# Side-chain changes in a minibinder modelled against a DUF4143 protein

The target is a DUF4143 domain-containing protein from Actinomycetes, possibly one domain of it.

Target sequence: MEVDAVIETPDGRLIGIEVKAGATVRTDDLAGLRNLARHAGDRFVAGYVVYTGGQTLPFGDRLRAIPLDALWTLAP

Starting minibinder: MKVYRFSKRLTRRRLLAIILAILAIIVEFKSGGFDERKAERIAREAFEKVRAAKSEEEAVRIARRGLEELLDLLDEVFGGPVTVRFRDDEDQ

This is the structural model for those sequences.
Amino acid sequence: MEVDAVIETPDGRLIGIEVKAGATVRTDDLAGLRNLARHAGDRFVAGYVVYTGGQTLPFGDRLRAIPLDALWTLAP
Amino acid sequence: MKVYRFSKRLTRRRLLAIILAILAIIVEFKSGGFDERKAERIAREAFEKVRAAKSEEEAVRIARRGLEELLDLLDEVFGGPVTVRFRDDEDQ
């Protein structure tokens, strides 16, 4: 499974981005980011799942889920 | 900055999600001298303009522009050009 975007920094670190339509993050939703991390080894430094749920959630292994509407929930 | 060509399959929703993710990356990896408020403003304006767009084509164009602006800031965060790869597409 391939993630929606991969960013490579000038010094070779990798960051993955996955976009999900659901409001709940399931194990299968992490598969693409886990595959990227496995392929990249120590070069993988962060993975982001953007979803429709309400909370920013950590998942270990440098993975986290971010609400798609985070700008609206963080606004003054 | 080295950016792969955007896919026709990239919808406004997916592009906005990527914009939000890049904003989060900027905030997480920035140095203390970096002004993240510009990145927040770019993302907010992209979201607002996309909501007002009259077509998917217009929305994608707006979101793409916002993404390109954020990627320029991401280069600043990492001190050099980042490479961005998007999921494979079938368009030119």

All structures and binding outcomes here are computed predictions, not laboratory measurements.

## L20F/F29Y/F47L

The starting design is the first template. In its first helix, Leu20 meets target Ile66, Leu68, Ala70 and Leu71, and Phe29 meets target Ile15, Val45 and Ala46. Phe47, in the second helix, covers target Leu71 and Trp72. With L20F/F29Y/F47L, predicted binding is unchanged, and the template stays. Each new residue makes fewer firm contacts, but all retain a hydrophobic surface, which may suffice.

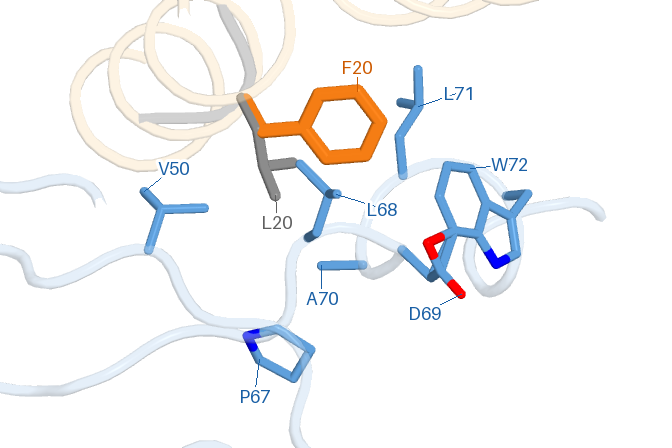
L20F near target Leu68 and Leu71, with the old side chain gray, the new one orange and target residues blue. Each close-up shows one of several predicted models, with close polar atoms joined by dashes; the text follows the consensus of the predictions, so the two can differ.

## A43T/F86V/R87M

Binder Ala43 grazes target Leu71, strand residue Phe86 rests on target Ala5, and loop residue Arg87 forms salt bridges with target Asp4 and Glu18. A43T/F86V/R87M is computed to be neutral. Thr43 leans on Leu71 and Val86 loosens its contact. Met87 loses the salt bridges but keeps a backbone hydrogen bond to Asp4, which may matter more than charge.

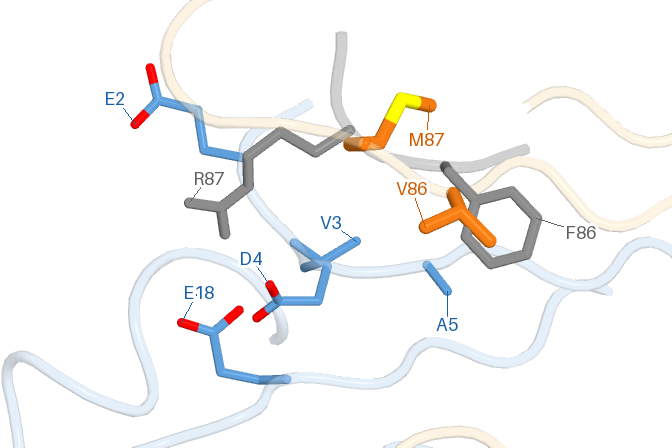
R87M and F86V beside target Asp4, Ala5 and Glu18.

## F47A

This step replaces only binder Phe47, which lies against target Leu71 and Trp72. The change is computed to be favorable and enters the template. Ala47 keeps both contacts and adds a hydrogen bond from its backbone to Trp72, while binder Leu16 now reaches the same pair. Removing the ring probably lets the helices settle closer, which the bulkier leucine tried earlier may not allow.

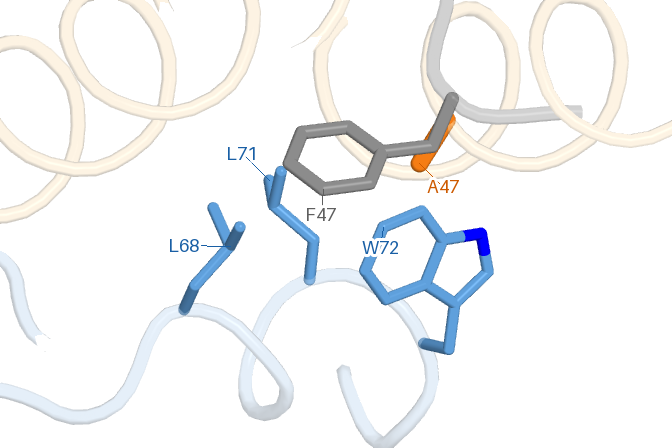
F47A near target Leu71 and Trp72.

## R87K

In the new template, Arg87 runs along target Glu2, Val3 and Asp4. With lysine there, predicted affinity is about the same. The Glu2 contact goes, but the backbone bond to Asp4, which needs no particular side chain, remains.

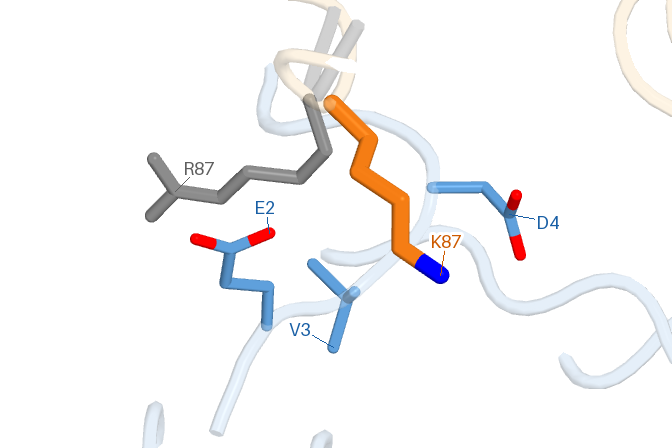
R87K beside target Glu2, Val3 and Asp4.

## R14K/A17L/T83A

In the first helix, Arg14 pairs with target Asp4 and Ala17 sits against target Val19 and Val50; Thr83 bonds to target Glu8, backbone to backbone. R14K/A17L/T83A is predicted to destabilize the complex greatly. Ala83 keeps its bond, Lys14 trades the salt bridge for contact with Val19, and Leu17 extends to target Tyr51 and Leu68. Binder Leu16 leaves target Leu71 and Trp72, suggesting a displaced helix, though this step cannot single out a cause.

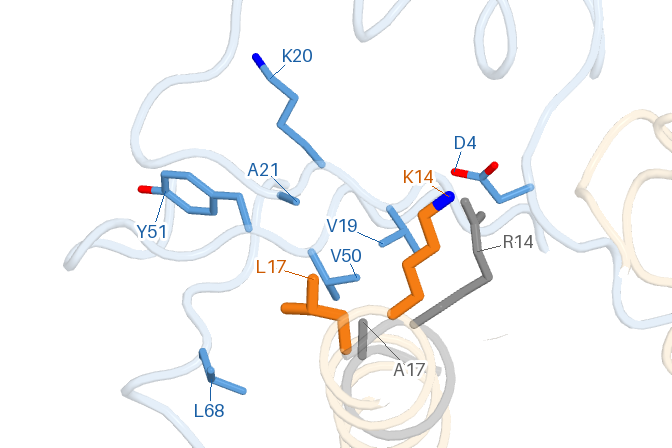
A17L and R14K near target Asp4, Val19, Val50 and Leu68.

## G79I

Gly79, in a binder loop, only brushes target Pro10. Isoleucine leaves predicted binding unchanged. It comes no closer, so its hydrophobic surface apparently finds nothing to cover.

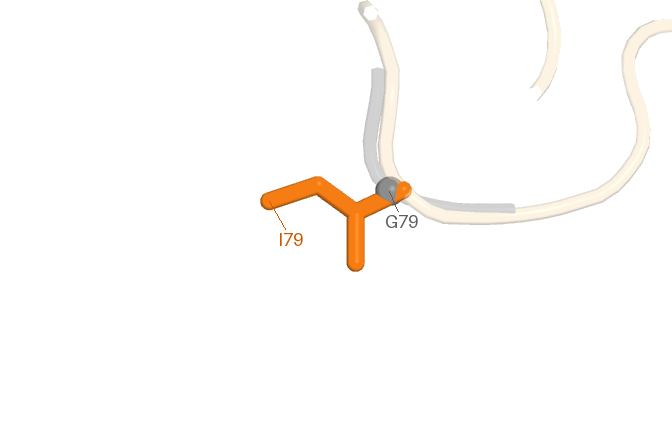
G79I, with no target residue close enough to be drawn.

## L16W

Binder Leu16 lies against target Leu71 and Trp72. When it becomes tryptophan, predicted affinity is much lower. Trp16 keeps both partners and hydrogen-bonds to the backbone of target Leu68, but binder Leu20 loses target Ile66 and Ala70, and binder Ala47 loses Leu71. The large ring seems to wedge its neighbors away.

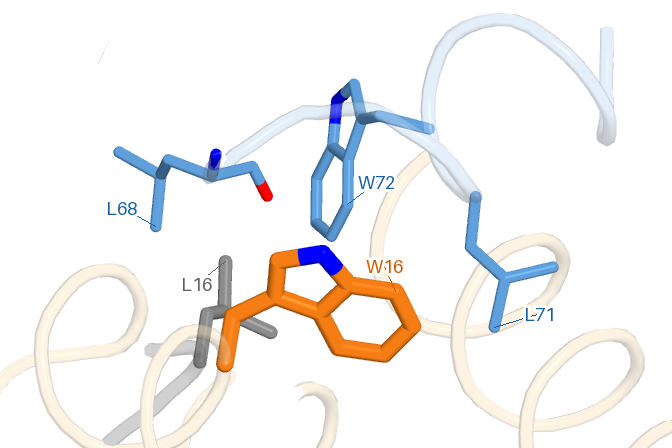
L16W beside target Leu68, Leu71 and Trp72.

## F29V

Binder Phe29 spans target Ile15, Val45 and Ala46. With valine, predicted binding is reduced. Val29 holds no lasting contact, and binder Phe78 also loses Ile15. Valine is probably too short for a patch that phenylalanine reaches and the tolerated tyrosine at least skims.

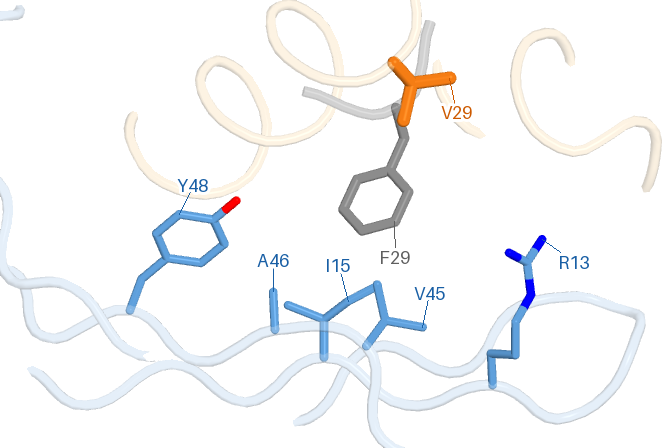
F29V near target Ile15, Val45 and Ala46.

## A21G

Binder Ala21 touches target Ile17 from the first helix. A21G is computed to be neutral. Glycine makes only faint contact, but binder Ile22 now meets Ile17, perhaps compensating for the missing methyl group.

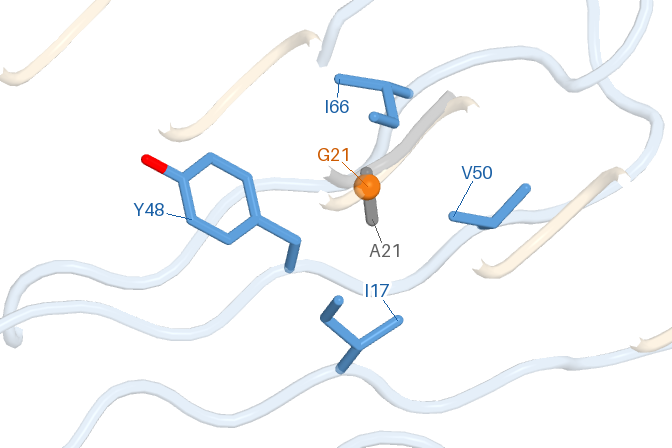
A21G near target Ile17, Val50 and Ile66.

## A21P/L74F/R87I

Binder Ala21 contacts target Ile17, Leu74 in the binder's third helix contacts target Ile7, and binder Arg87 follows target Glu2 to Asp4. A21P/L74F/R87I is computed to be highly unfavorable. Pro21 and Ile87 touch more of the target, but Phe74 has no steady partner, and binder Arg14 and Phe29 lose contacts. Proline, lacking an amide hydrogen, may distort the helix, although the changes are not separated.

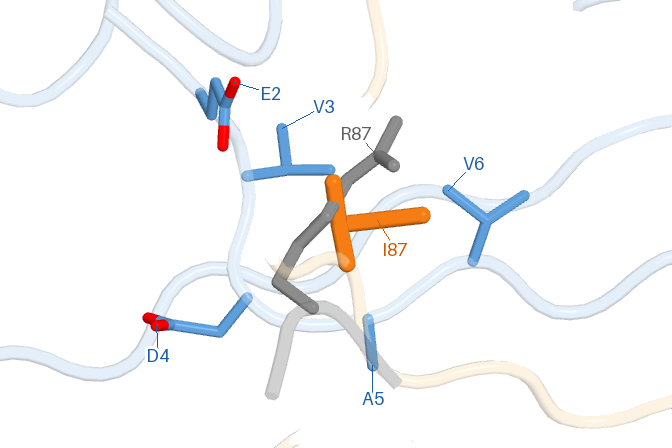
R87I along target Glu2 to Val6.

## F78Y

Phe78, in the binder's third helix, nestles among target Thr9, Pro10, Arg13 and Ile15. Tyrosine is predicted to destabilize the complex severely. Tyr78 retains only Thr9 and Pro10, binder Phe29 and Leu74 lose target Ile15 and Ile7 respectively, and the binder's Arg14 salt bridge breaks. The added hydroxyl probably fits poorly in this close, partly nonpolar site.

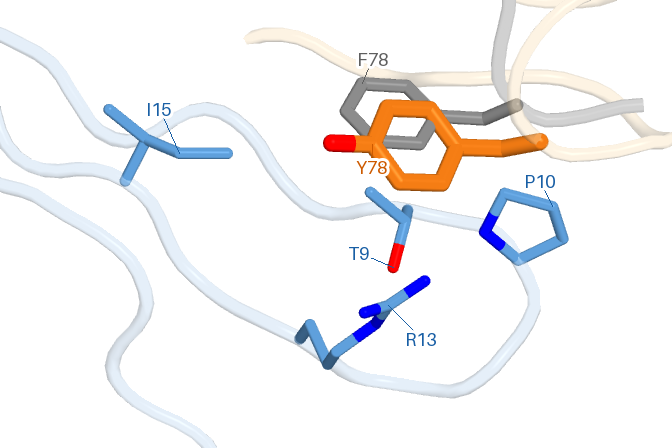
F78Y among target Thr9, Pro10, Arg13 and Ile15.

## E28R

Binder Glu28 forms a hydrogen bond with target Tyr48 and a salt bridge with target Arg64. After reversal of its charge, predicted binding is essentially unchanged. Arg28 loses both bonds and puts a like charge near Arg64, so the contacts do not explain this tolerance.

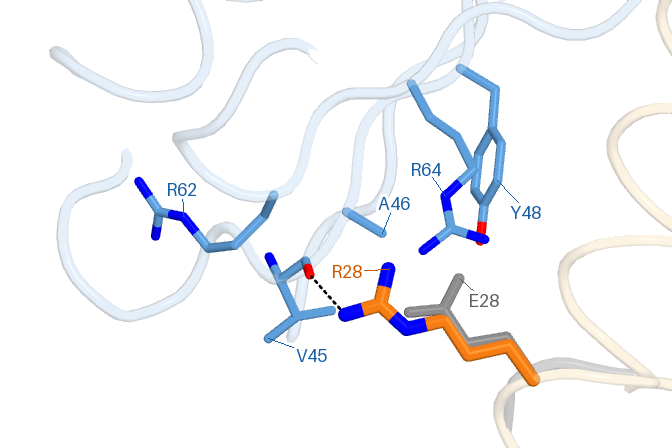
E28R near target Tyr48 and Arg64.

## R14E/I22A/I25T

Along the binder's first helix, Arg14 pairs with target Asp4, Ile22 meets target Ile7, and Ile25 meets target Ile15 and Tyr48. With R14E/I22A/I25T, predicted affinity hardly moves. Glu14 has no stable partner, Ala22 only skims Ile7, and Thr25 keeps just Ile15. New contacts may offset these losses: binder Ala21 reaches Tyr48, and binder Arg85 pairs with target Glu8.

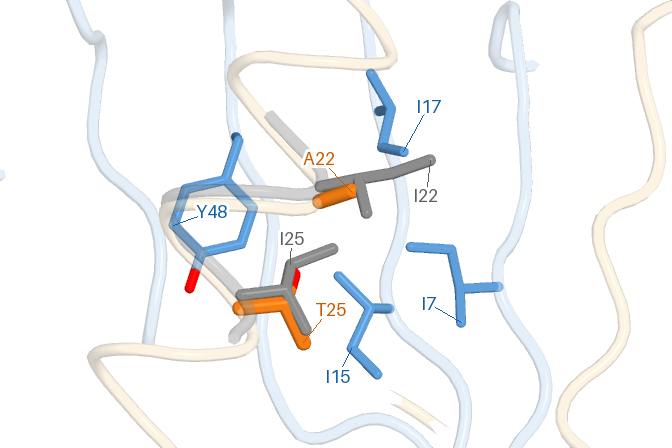
I25T and I22A near target Ile7, Ile15 and Tyr48.

## A17L

Here binder Ala17, against target Val19 and Val50, becomes leucine on its own. Predicted binding is sharply reduced. Leu17 adds target Leu68, but binder Leu16 again leaves target Leu71 and Trp72, and binder Ala47 loses its hydrogen bond. Leucine likely props the helix away, which could also account for the result with R14K/A17L/T83A.

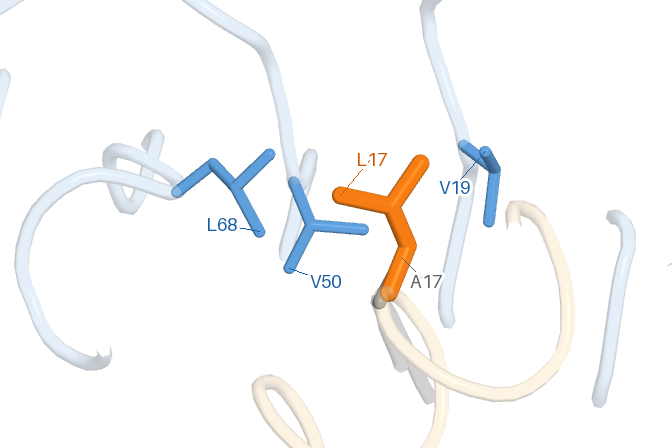
A17L near target Val19, Val50 and Leu68.

## R87Y

Binder Arg87, alongside target Glu2 to Asp4, is replaced by tyrosine. The change is computed to be neutral. The ring turns to target Val6 while the backbone bond to Asp4 persists, again suggesting that the main chain matters most here.

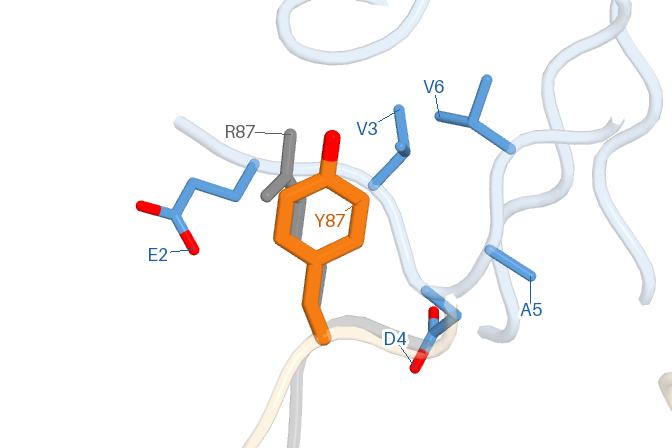
R87Y beside target Asp4 and Val6.

## R14A/L16R/I25V

Binder Arg14 pairs with target Asp4, Leu16 covers target Leu71 and Trp72, and Ile25 touches target Ile15 and Tyr48. With R14A/L16R/I25V, predicted affinity is far lower. Ala14 loses the salt bridge, while Val25 keeps its partners and adds target Ile7. Arg16 and binder Ala47 both leave Leu71 and Trp72. Since other changes at positions 14 and 25 are tolerated together, a charge at this hydrophobic patch is the likeliest cause, though it is not tested alone.

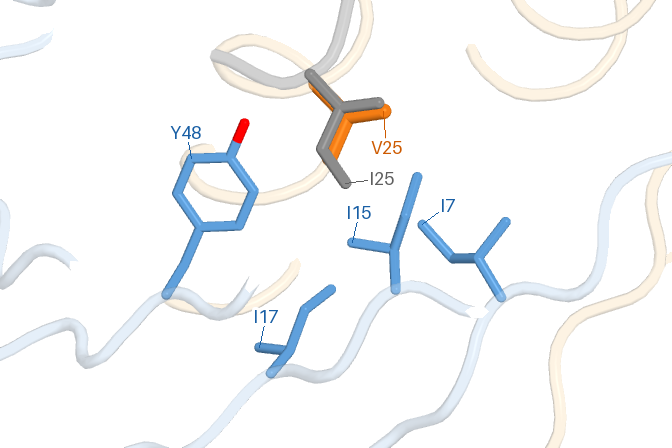
I25V near target Ile7, Ile15 and Tyr48.

## E48R

Glu48, in the binder's second helix, lies at the fringe of target Trp72. Arginine leaves predicted binding unchanged. Its contact is equally slight, so charge seems to matter little here.

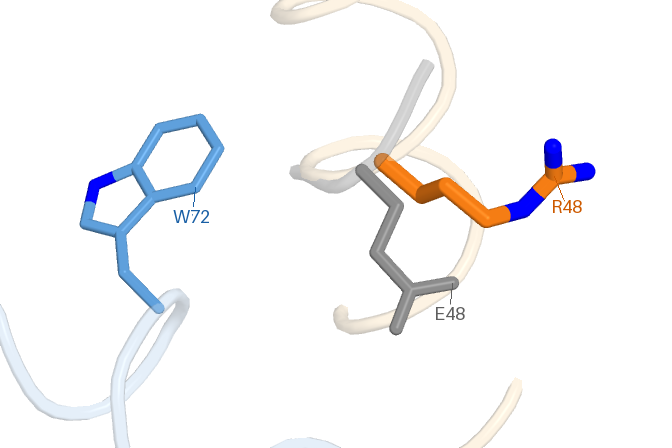
E48R near target Trp72.

## A24H/E40V/V84I

Binder Ala24 touches target Tyr48, Glu40 grazes target Leu74 and Pro76, and strand residue Val84 rests on target Ile7. A24H/E40V/V84I is predicted to stabilize the complex and becomes the template. His24 adds target Ile66, Ile84 adds target Ala5, Val40 stays peripheral, and binder Arg87 regains its salt bridge with target Glu18. The larger side chains plausibly fill spare room, but no single change can be credited.

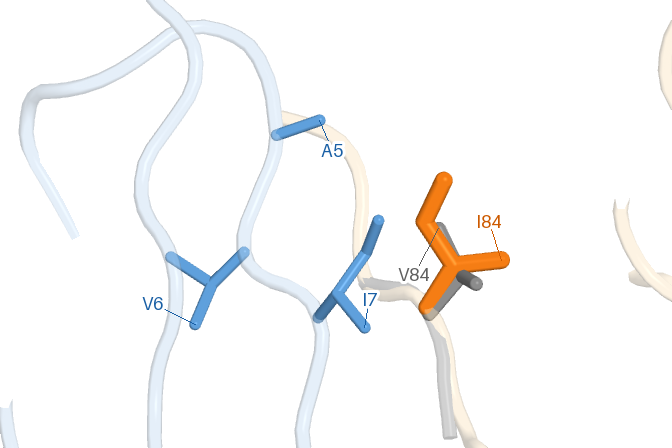
V84I beside target Ala5, Val6 and Ile7.

## The resulting design

The best design carries A24H/E40V/F47A/V84I. Its modelled interface is confident, and its predicted binding is much improved over the start.

Final sequence: MKVYRFSKRLTRRRLLAIILAILHIIVEFKSGGFDERKAVRIAREAAEKVRAAKSEEEAVRIARRGLEELLDLLDEVFGGPVTIRFRDDEDQ

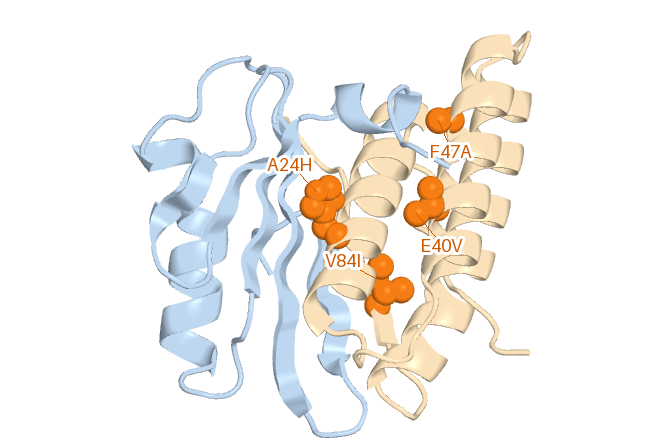
The final complex, with the target pale blue, the binder pale orange and side chains that differ from the start as orange spheres.

## What this target wants from a binder

The predictions favor a largely hydrophobic helical face with closely matched side-chain sizes. Leucine at binder position 16 and alanine at 47 suit target Leu71 and Trp72, with a hydrophobic residue at 20 alongside, and alanine at 17 fits against target Val19 and Val50. Around target Ile15, the model prefers an aromatic ring at binder position 29 and phenylalanine at 78. Histidine at 24 and isoleucine at 84 are favored as part of a joint change with valine at 40.

Binder residues 83, 85 and 87 hold target Glu8, Val6 and Asp4 through backbone hydrogen bonds, with considerable side-chain freedom at 87. Charge appears to count for little at binder positions 14, 28 and 48.

The predictions argue against added bulk at 16 or 17, a short side chain at 29 and a hydroxyl on the ring at 78. Arginine at 16 and the combination of proline at 21 with phenylalanine at 74 are also suspect, though seen only alongside other changes.